# Editing a nanobody against a Roadblock/LAMTOR2 domain protein

The target was a Roadblock/LAMTOR2 domain-containing protein from Zetaproteobacteria.

Target sequence: MQQNTSIKLDIRLRSILEETCQQYGLRSLLLADHDGLPVCHAGEISHAGMAAIAPELIRVGNHAARLGEYDSITCIALILEDSHLMVLRDVEINGTPYVLALDTTSVPPRIKQVLNTLRDRIAEAMNAYS

Starting nanobody, numbered sequentially rather than by an antibody scheme: QVQLQESGGGLVQAGGSLRLSCAASGNISRFISMGWYRQAPGKEREFVAAITSSGTTYYADSVKGRFTISRDNAKNTVYLQMNSLKPEDTAVYYCASSSSGYWGQGTQVTVSS

Folding the sequences together gives this model.
């Protein structure tokens, strides 16, 4: 019984990520835990281990923003040599930290709203199957 | 309340194979993914492989094609088949489950040249 719930959650999360990729034209999307362990993905994932560095990058980015007299950052965007743009954000879902990693060619409009909506959909799914 | 126990480590010559096991007990049925990290002396812990409850697998580039992760949900056990081992695979290998905060004690893998 409990294993069916975990499998249903995995499938629901995959559907949410796939829909998000299609809606915004992302090449891939990865949900990982705070240590970088992959939880679910959509699209073609390369370098799944890069999610593990996201919390450190976000911390450094927030520090840099404060030095520039800004409040905080929304995400880190990495422009890679092979025409990939990777967007990284740490998120808290139901009190537990996770990482979102998006692979795309351009940052979607209103990226903060996109990321917050995705987090909320993931949280709703996790609550429904918890 | 979750217990993770690794086994299967040892000493092996380069080019050889080992199979690691991670037996999980307790309330593990809600874990979406389980996987392996490794840590060599003086280096940071790095991701090796993961497998989800539905069977999707992920691998670090350094082990792709050589390592295979698998899962037996009936036995609550995850396996890491390591083939074509290299001296740089020498490390303590840790089993982990997603977002649980639980890590195993680790099992030593040593690959001699």
């Amino acid at each position: 019984m409990q294993q069916n719930t975990s499998i249903k959650l995995d499938i629901r999360l995959r559907s949410i990520l796939e829909e998000t990729c299609q809606q915004y034209g992302l090449r891939s999307l990865l949900l990982a835990d705070h240590d970088g362990l992959p939880v679910c993905h959509a699209g073609e994932i390369s370098h799944a281990g890069m999610a593990a560095i996201a919390p450190e990058l976000i911390r450094v980015g927030n520090h840099a923003a404060r030095l520039g007299e800004y409040d905080s950052i929304t995400c880190i965007a990495l422009i890679l040599e092979d025409s990939h743009l990777m967007v990284l954000r740490d998120v808290e879902i139901n009190g537990t930290p996770y990482v979102l990693a998006l692979d795309t060619t351009s940052v979607p409009p209103r990226i903060k709203q996109v990321l917050n909506t995705l987090r909320d959909r993931i949280a709703e799914a996790m609550n429904a199957y918890s | 309340q979750v217990q993770l126990q690794e086994s299967g480590g040892g000493l092996v010559q380069a080019g050889g194979s080992l199979r690691l096991s991670c037996a999980a007990s307790g309330n593990i049925s809600r874990f979406i993914s389980m996987g392996w990290y490794r840590q060599a002396p003086g280096k940071e812990r790095e991701f090796v492989a993961a497998i989800t409850s539905s069977g999707t697998t992920y691998y670090a580039d350094s082990v792709k094609g050589r390592f295979t992760i698998s899962r037996d949900n009936a036995k609550n056990t995850v396996y890491l088949q390591m083939n074509s081992l290299k001296p740089e695979d020498t490390a303590v290998y840790y089993c982990a489950s997603s977002s649980s905060g639980y890590w195993g004690q680790g099992t030593q893998v040593t690959v001699s040249s």

All structures and binding outcomes here were computed, and none was measured.

## Arg30 to Gln and Ser97 to Thr

The binder's Arg30, in CDR1, had no lasting target contact, and Ser97, in CDR3, only grazed target Asp33 and Leu37. With Gln and Thr there, the mutant was predicted to bind about as well as the starting design, which remained the current lead. The contacts did not change, suggesting that both positions were peripheral.

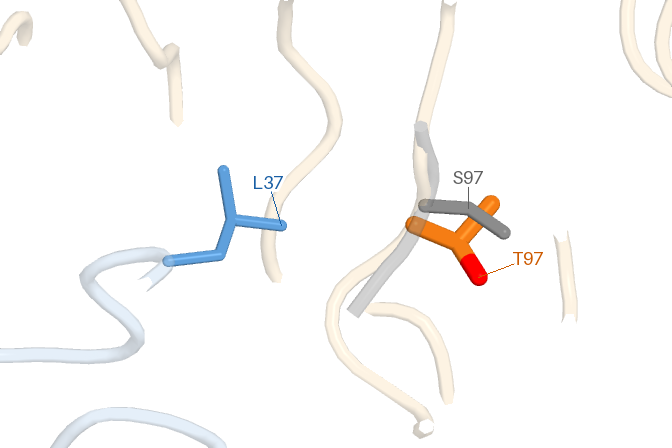
Ser97 to Thr beside target Leu37, with the old side chain gray, the new one orange and target residues blue. The close-ups each come from a single predicted structure, whose polar contacts are dashed; some don't hold up in repeat predictions, and the text doesn't count them.

## Arg30 to Thr, Ile32 to Leu and Ser54 to Thr

Besides the unengaged Arg30, these edits replaced CDR1's Ile32, which rested against target Leu9, Asp10 and Val39, and CDR2's Ser54, which hydrogen-bonded to target Asp10. Together they improved predicted binding, and the mutant became the current lead.

Thr30 brushed target Ser6, and Leu32 lay against target Leu9 and Val39. Thr54 kept a hydrogen bond to target Asp10 while packing against it and Ile7, so its added methyl group may have helped. The gain came despite binder Glu44 approaching the like-charged target Glu56.

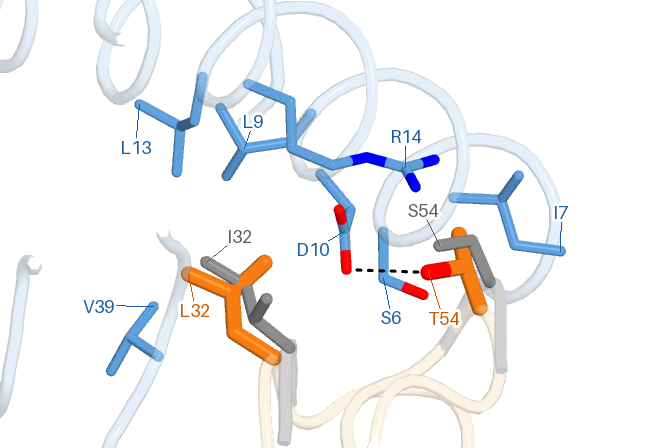
Ile32 to Leu and Ser54 to Thr, with target Ile7, Leu9, Asp10 and Val39.

## Ala50 to Met and Ser53 to Met

In CDR2, Ala50 touched target Leu37, while Ser53 sat against target Ser6 and hydrogen-bonded to its backbone. The modelled outcome was a steep decline, and the mutant was dropped. No reliable complex emerged, perhaps because one or both long methionines lacked room.

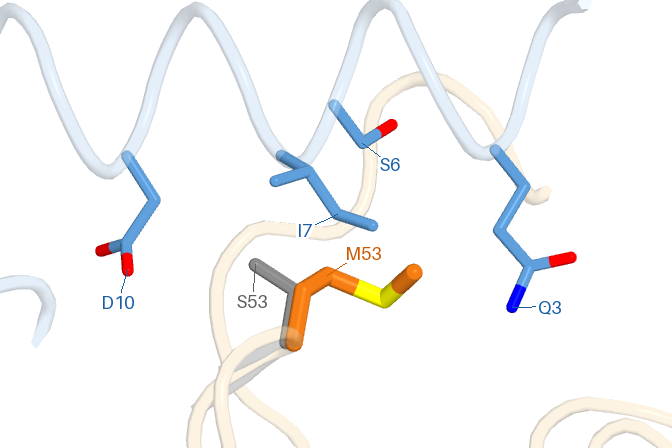
Ser53 to Met, with target Gln3, Ser6, Ile7 and Asp10.

## Ser33 to Ala and Ser99 to Asn

CDR1's Ser33 hydrogen-bonded to the backbone of target Pro38. CDR3's Ser99 made a backbone hydrogen bond to target Asp33, and both touched and hydrogen-bonded to target Tyr98. This mutant was predicted to improve on the current lead and replaced it.

Ala33 traded its hydrogen bond for nonpolar contact with target Val39. Asn99 kept the bond to target Asp33, packed against target Thr96 and Tyr98, and hydrogen-bonded to the backbone of Pro97. Its longer reach plausibly suited this strand, though either edit could explain the gain.

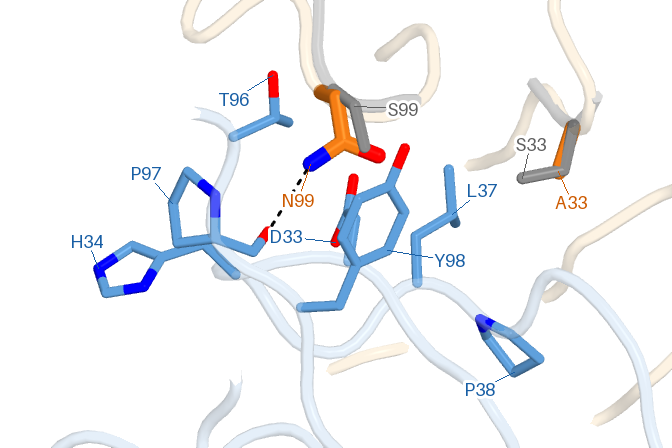
Ser33 to Ala and Ser99 to Asn, with target Asp33, Pro38, Thr96, Pro97 and Tyr98.

## Leu32 to Pro and Ser98 to Thr

The binder's Leu32 bridged target Leu9 and Val39, while CDR3's Ser98 skimmed target Asp33, Leu37 and Val39. With both edits in place, predicted binding fell, and neither was kept.

Pro32 reached only Val39, and Thr98 remained marginal. Binder Ala33 lost its packing with target Val39, as did binder Asn99 with target Tyr98. Thinner packing probably outweighed new hydrogen bonds from CDR2.

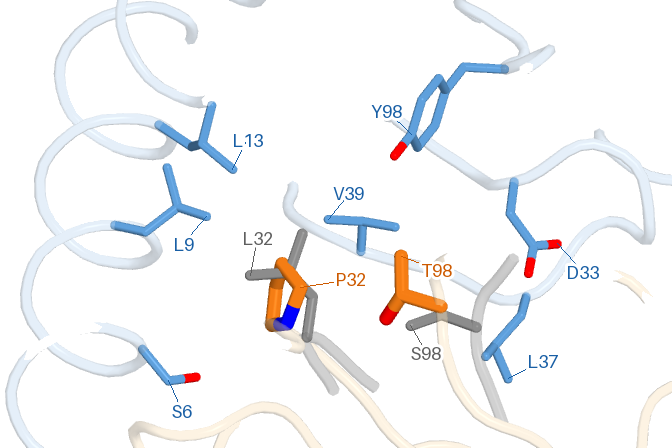
Leu32 to Pro and Ser98 to Thr, with target Leu9, Leu37, Val39 and Tyr98.

## Gly35 to Asp and Tyr58 to Trp

CDR1's Gly35 lightly touched target Leu37. CDR2's Tyr58 lay against target Pro38, His41 and Ala48, hydrogen-bonding to the histidine's backbone and side chain. The mutant was predicted to be a far poorer binder and was discarded.

It had no dependable pose. Aspartate may have forced a charge against the leucine, and tryptophan, bulkier and without a hydroxyl, may not have fitted the tyrosine's site.

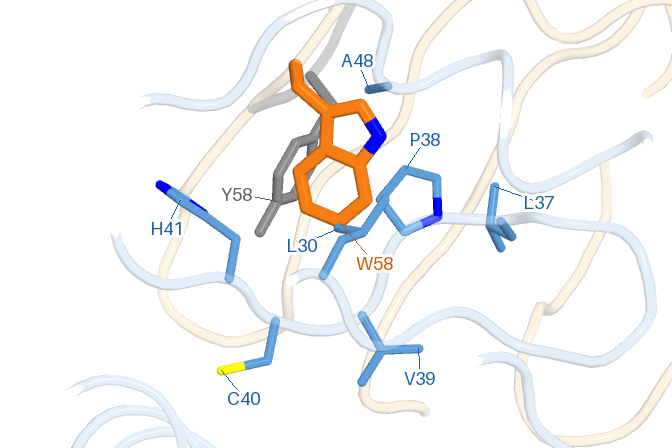
Tyr58 to Trp, overlaid on the current lead's pose, with target Pro38, His41 and Ala48.

## Leu32 to Val and Ser98 to Gly

These edits shortened Leu32, the binder's link to target Leu9 and Val39, and Ser98, which grazed target Asp33, Leu37 and Val39. Computed binding worsened greatly, so the current lead stood.

Val32 held no steady contact, Gly98 remained marginal, and binder Ser29 lost its backbone hydrogen bond to target Ser6. The shorter side chains together may have left CDR1 poorly seated.

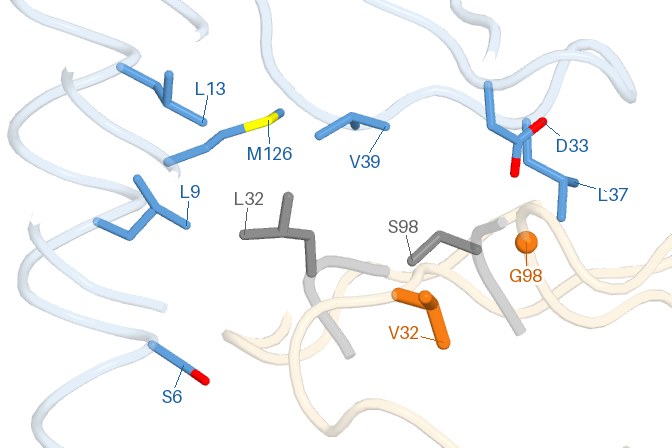
Leu32 to Val and Ser98 to Gly, with target Leu9, Asp33, Leu37 and Val39.

## Leu32 to Ile and Gly35 to Asp

The binder's Leu32, against target Leu9 and Val39, was changed along with Gly35, beside target Leu37. The predicted result was a large decline, and the mutant was rejected.

The complex could not be modelled with confidence. Since Ile32 had packed normally in the starting design, Asp35 was the likelier cause, although it was never tested alone.

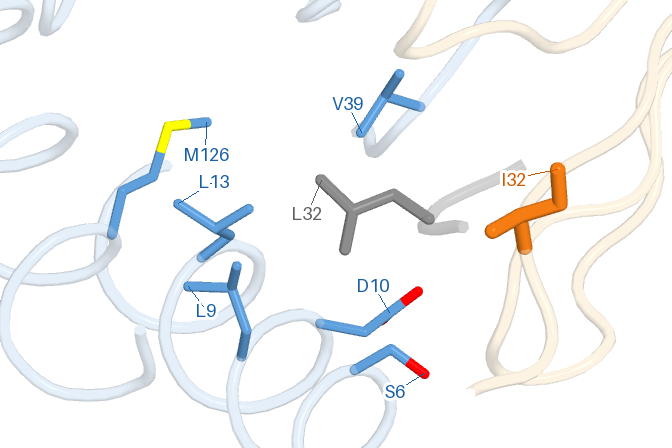
Leu32 to Ile, overlaid on the current lead's pose, with target Leu9, Asp10 and Val39.

## Thr54 to Ser and Asn99 to Ser

The binder's Thr54 packed against target Ile7 and Asp10 and hydrogen-bonded to Asp10 and Arg14. Binder Asn99 engaged target Asp33 and the strand from Thr96 to Tyr98. Restoring both serines reduced predicted binding, so Thr and Asn stayed.

Ser54 kept the hydrogen bonds to Asp10 and Arg14 but lost the packing. Ser99 regained a bond to target Tyr98 but let go of Thr96 and Pro97. A hydroxyl alone seemed to offer too little at one or both sites.

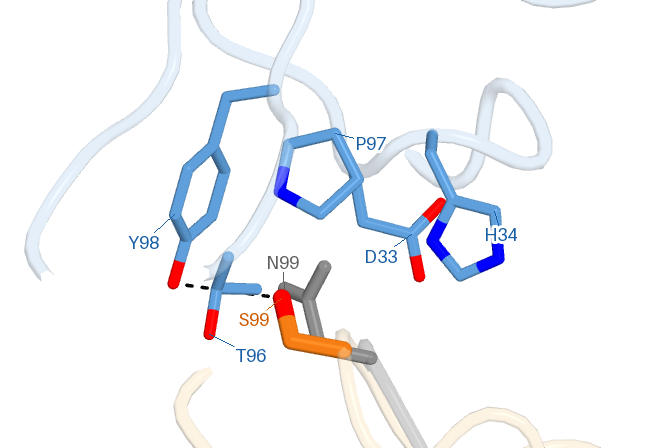
Asn99 to Ser, with target Asp33, Thr96, Pro97 and Tyr98.

## Leu32 to Asn and Tyr58 to Pro

The binder's Leu32 covered target Leu9 and Val39, and its Tyr58 met target Pro38, His41 and Ala48. With Asn and Pro in place, modelled binding fell sharply, and the mutant was set aside.

No trustworthy pose remained. A polar amide probably suited the hydrophobic patch poorly, while proline lacked tyrosine's aromatic ring and hydroxyl and could have distorted the binder's strand.

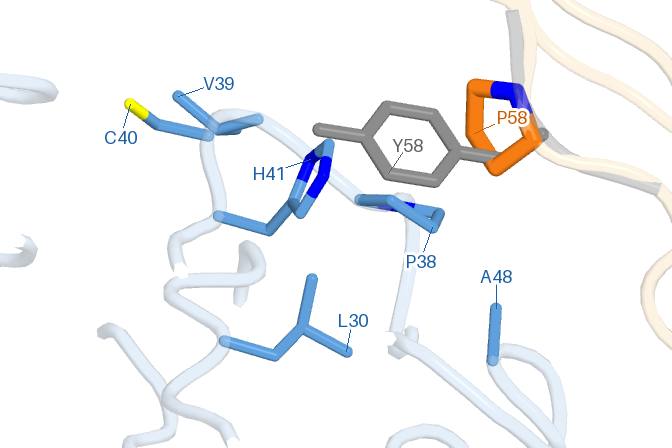
Tyr58 to Pro, overlaid on the current lead's pose, with target Pro38, His41 and Ala48.

## Asn27 to Ser, Leu32 to Val and Tyr58 to Phe

CDR1's Asn27 had no stable contact, Leu32 touched target Leu9 and Val39, and Tyr58 packed and hydrogen-bonded at target His41. The mutant was expected to bind much worse than the current lead and was not kept.

Ser27 grazed target Gln2. This time Val32 packed broadly, against target Leu9, Asp10, Leu13 and Val39, so valine could reach the patch. Phe58 touched target Leu30, Pro38, His41 and Ile45 but made no hydrogen bonds, and binder Ser29 and Ser53 lost theirs to target Ser6. These losses may have outweighed the new contacts.

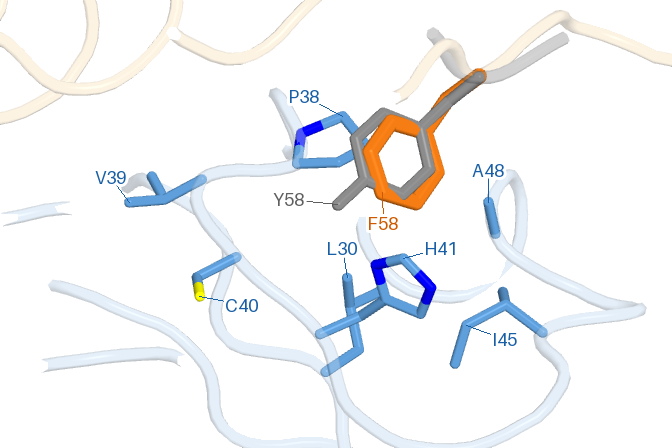
Tyr58 to Phe, with target Leu30, Pro38, His41 and Ile45.

## Leu32 to Tyr and Ala33 to Ile

Both binder residues rested on target Val39, with Leu32 also reaching Leu9. Enlarging them weakened predicted binding severely, and the current lead was retained. No convincing complex formed, possibly because the neighboring side chains crowded this surface.

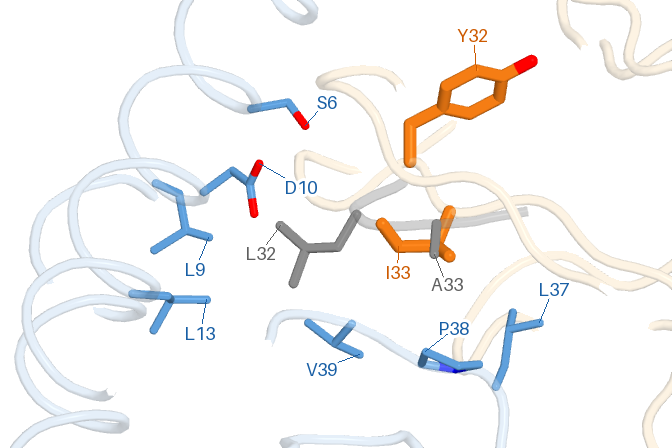
Leu32 to Tyr and Ala33 to Ile, with target Leu9, Pro38 and Val39.

## Ser53 to Val and Gly55 to Ser

In CDR2, Ser53 touched target Ser6 and hydrogen-bonded to its backbone, while Gly55 had no persistent contact. The computed outcome was an improvement, and this mutant became the current lead.

Val53 gave up the hydrogen bond but packed along the target helix at Ser6, Ile7 and Asp10. Binder Thr30 gained a backbone hydrogen bond to target Ser6, and framework Phe47 reached target Ala48. Ser55 stayed clear of the target, making valine's compact nonpolar surface the likelier explanation, though an indirect effect of Ser55 remained possible.

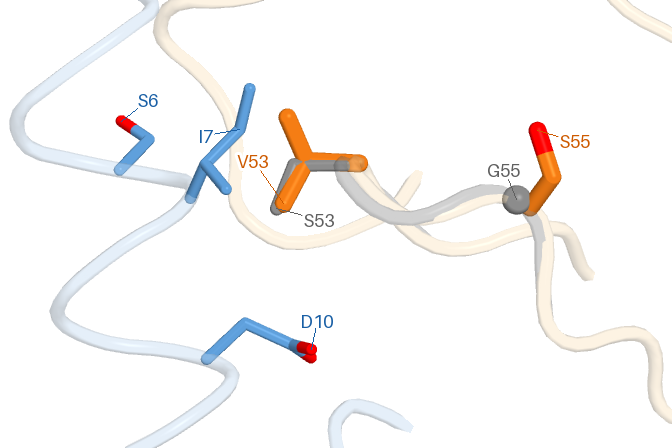
Ser53 to Val and Gly55 to Ser, with target Ser6, Ile7 and Asp10.

## Tyr58 to Asn and Asn99 to Leu

The binder's Tyr58 now packed against target Leu30, Pro38, His41 and Ala48, still hydrogen-bonding to His41. Its Asn99 engaged target Asp33, Thr96, Pro97 and Tyr98. The pair of edits lowered predicted binding and was not carried forward.

Asn58 retained contact with Pro38 and a bond to the His41 side chain, but lost that residue's backbone, Leu30 and Ala48. Leu99 kept Asp33 and Tyr98 but lost Thr96 and the bond to Pro97. Each replacement seemed to do only part of its predecessor's job.

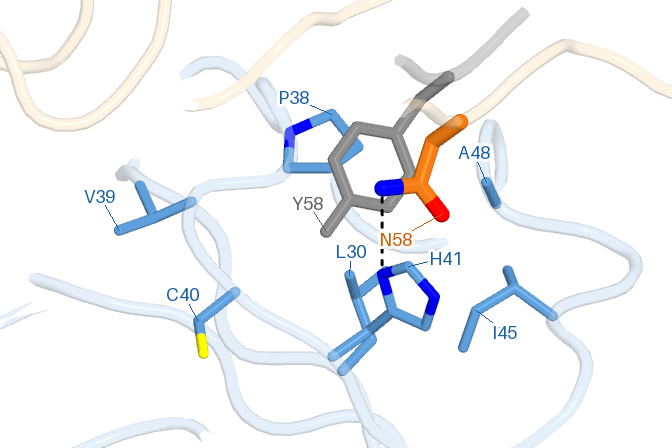
Tyr58 to Asn, with target Leu30, Pro38, His41 and Ala48.

## Leu32 to Ile and Val53 to Lys

The binder's Leu32 lay against target Leu9, Asp10 and Val39, and its Val53 against target Ser6, Ile7 and Asp10. With these edits, predicted binding dropped steeply, and the mutant was discarded.

Ile32 kept the same partners, whereas Lys53 touched only Ser6 and formed no salt bridge with nearby Asp10. Binder Thr30, Ala33 and Phe47 also lost contacts. The long, charged lysine was the more probable cause.

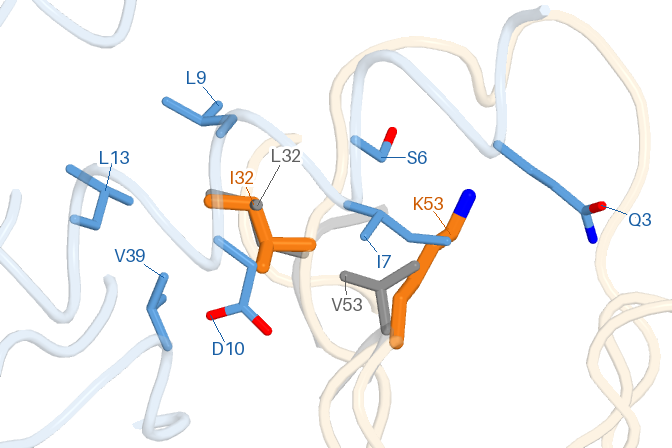
Leu32 to Ile and Val53 to Lys, with target Ser6, Ile7, Leu9, Asp10 and Val39.

## The final design

The best design came from the Ser53 to Val and Gly55 to Ser mutant, which also carried Thr30, Leu32, Ala33, Thr54 and Asn99. It was predicted to bind far better than the start, with a confidently modelled interface.

Final sequence: QVQLQESGGGLVQAGGSLRLSCAASGNISTFLAMGWYRQAPGKEREFVAAITVTSTTYYADSVKGRFTISRDNAKNTVYLQMNSLKPEDTAVYYCASSNSGYWGQGTQVTVSS

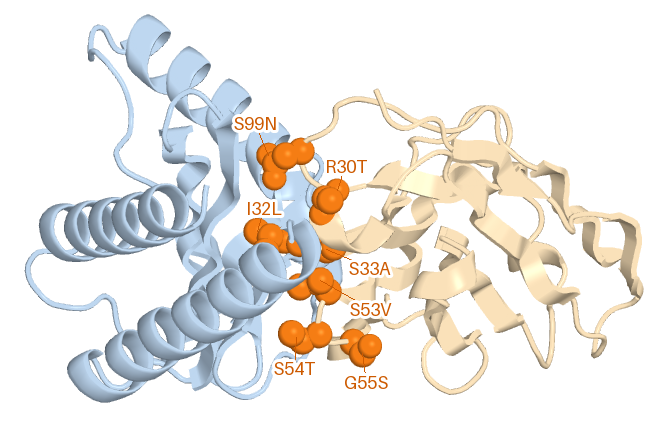
The final complex, with the target pale blue, the binder pale orange and side chains that differ from the start as orange spheres.

## What the predictions favored

Along the target helix from Ser6 to Arg14, the predictions favored compact side chains: Val at binder position 53 for packing, and Thr at 54 for both packing and hydrogen bonding. The patch at target Leu9 and Val39 suited a medium aliphatic residue at binder position 32, Leu in the best design, beside a small Ala33.

Binder Tyr58 offered both a ring and a hydroxyl around target Pro38 and His41, and every mutant replacing it fared worse. Binder Asn99 supplied an amide that reached the target strand at Pro97. Framework Tyr37, Phe47 and Trp103, never edited, covered the target loop from Asp35 to Pro38.

The predictions argued against charge at binder position 35, long side chains at 50 or 53, added bulk at 32 and 33, and proline or a polar residue at 32. Because edits always came in groups, each of these preferences remained an inference.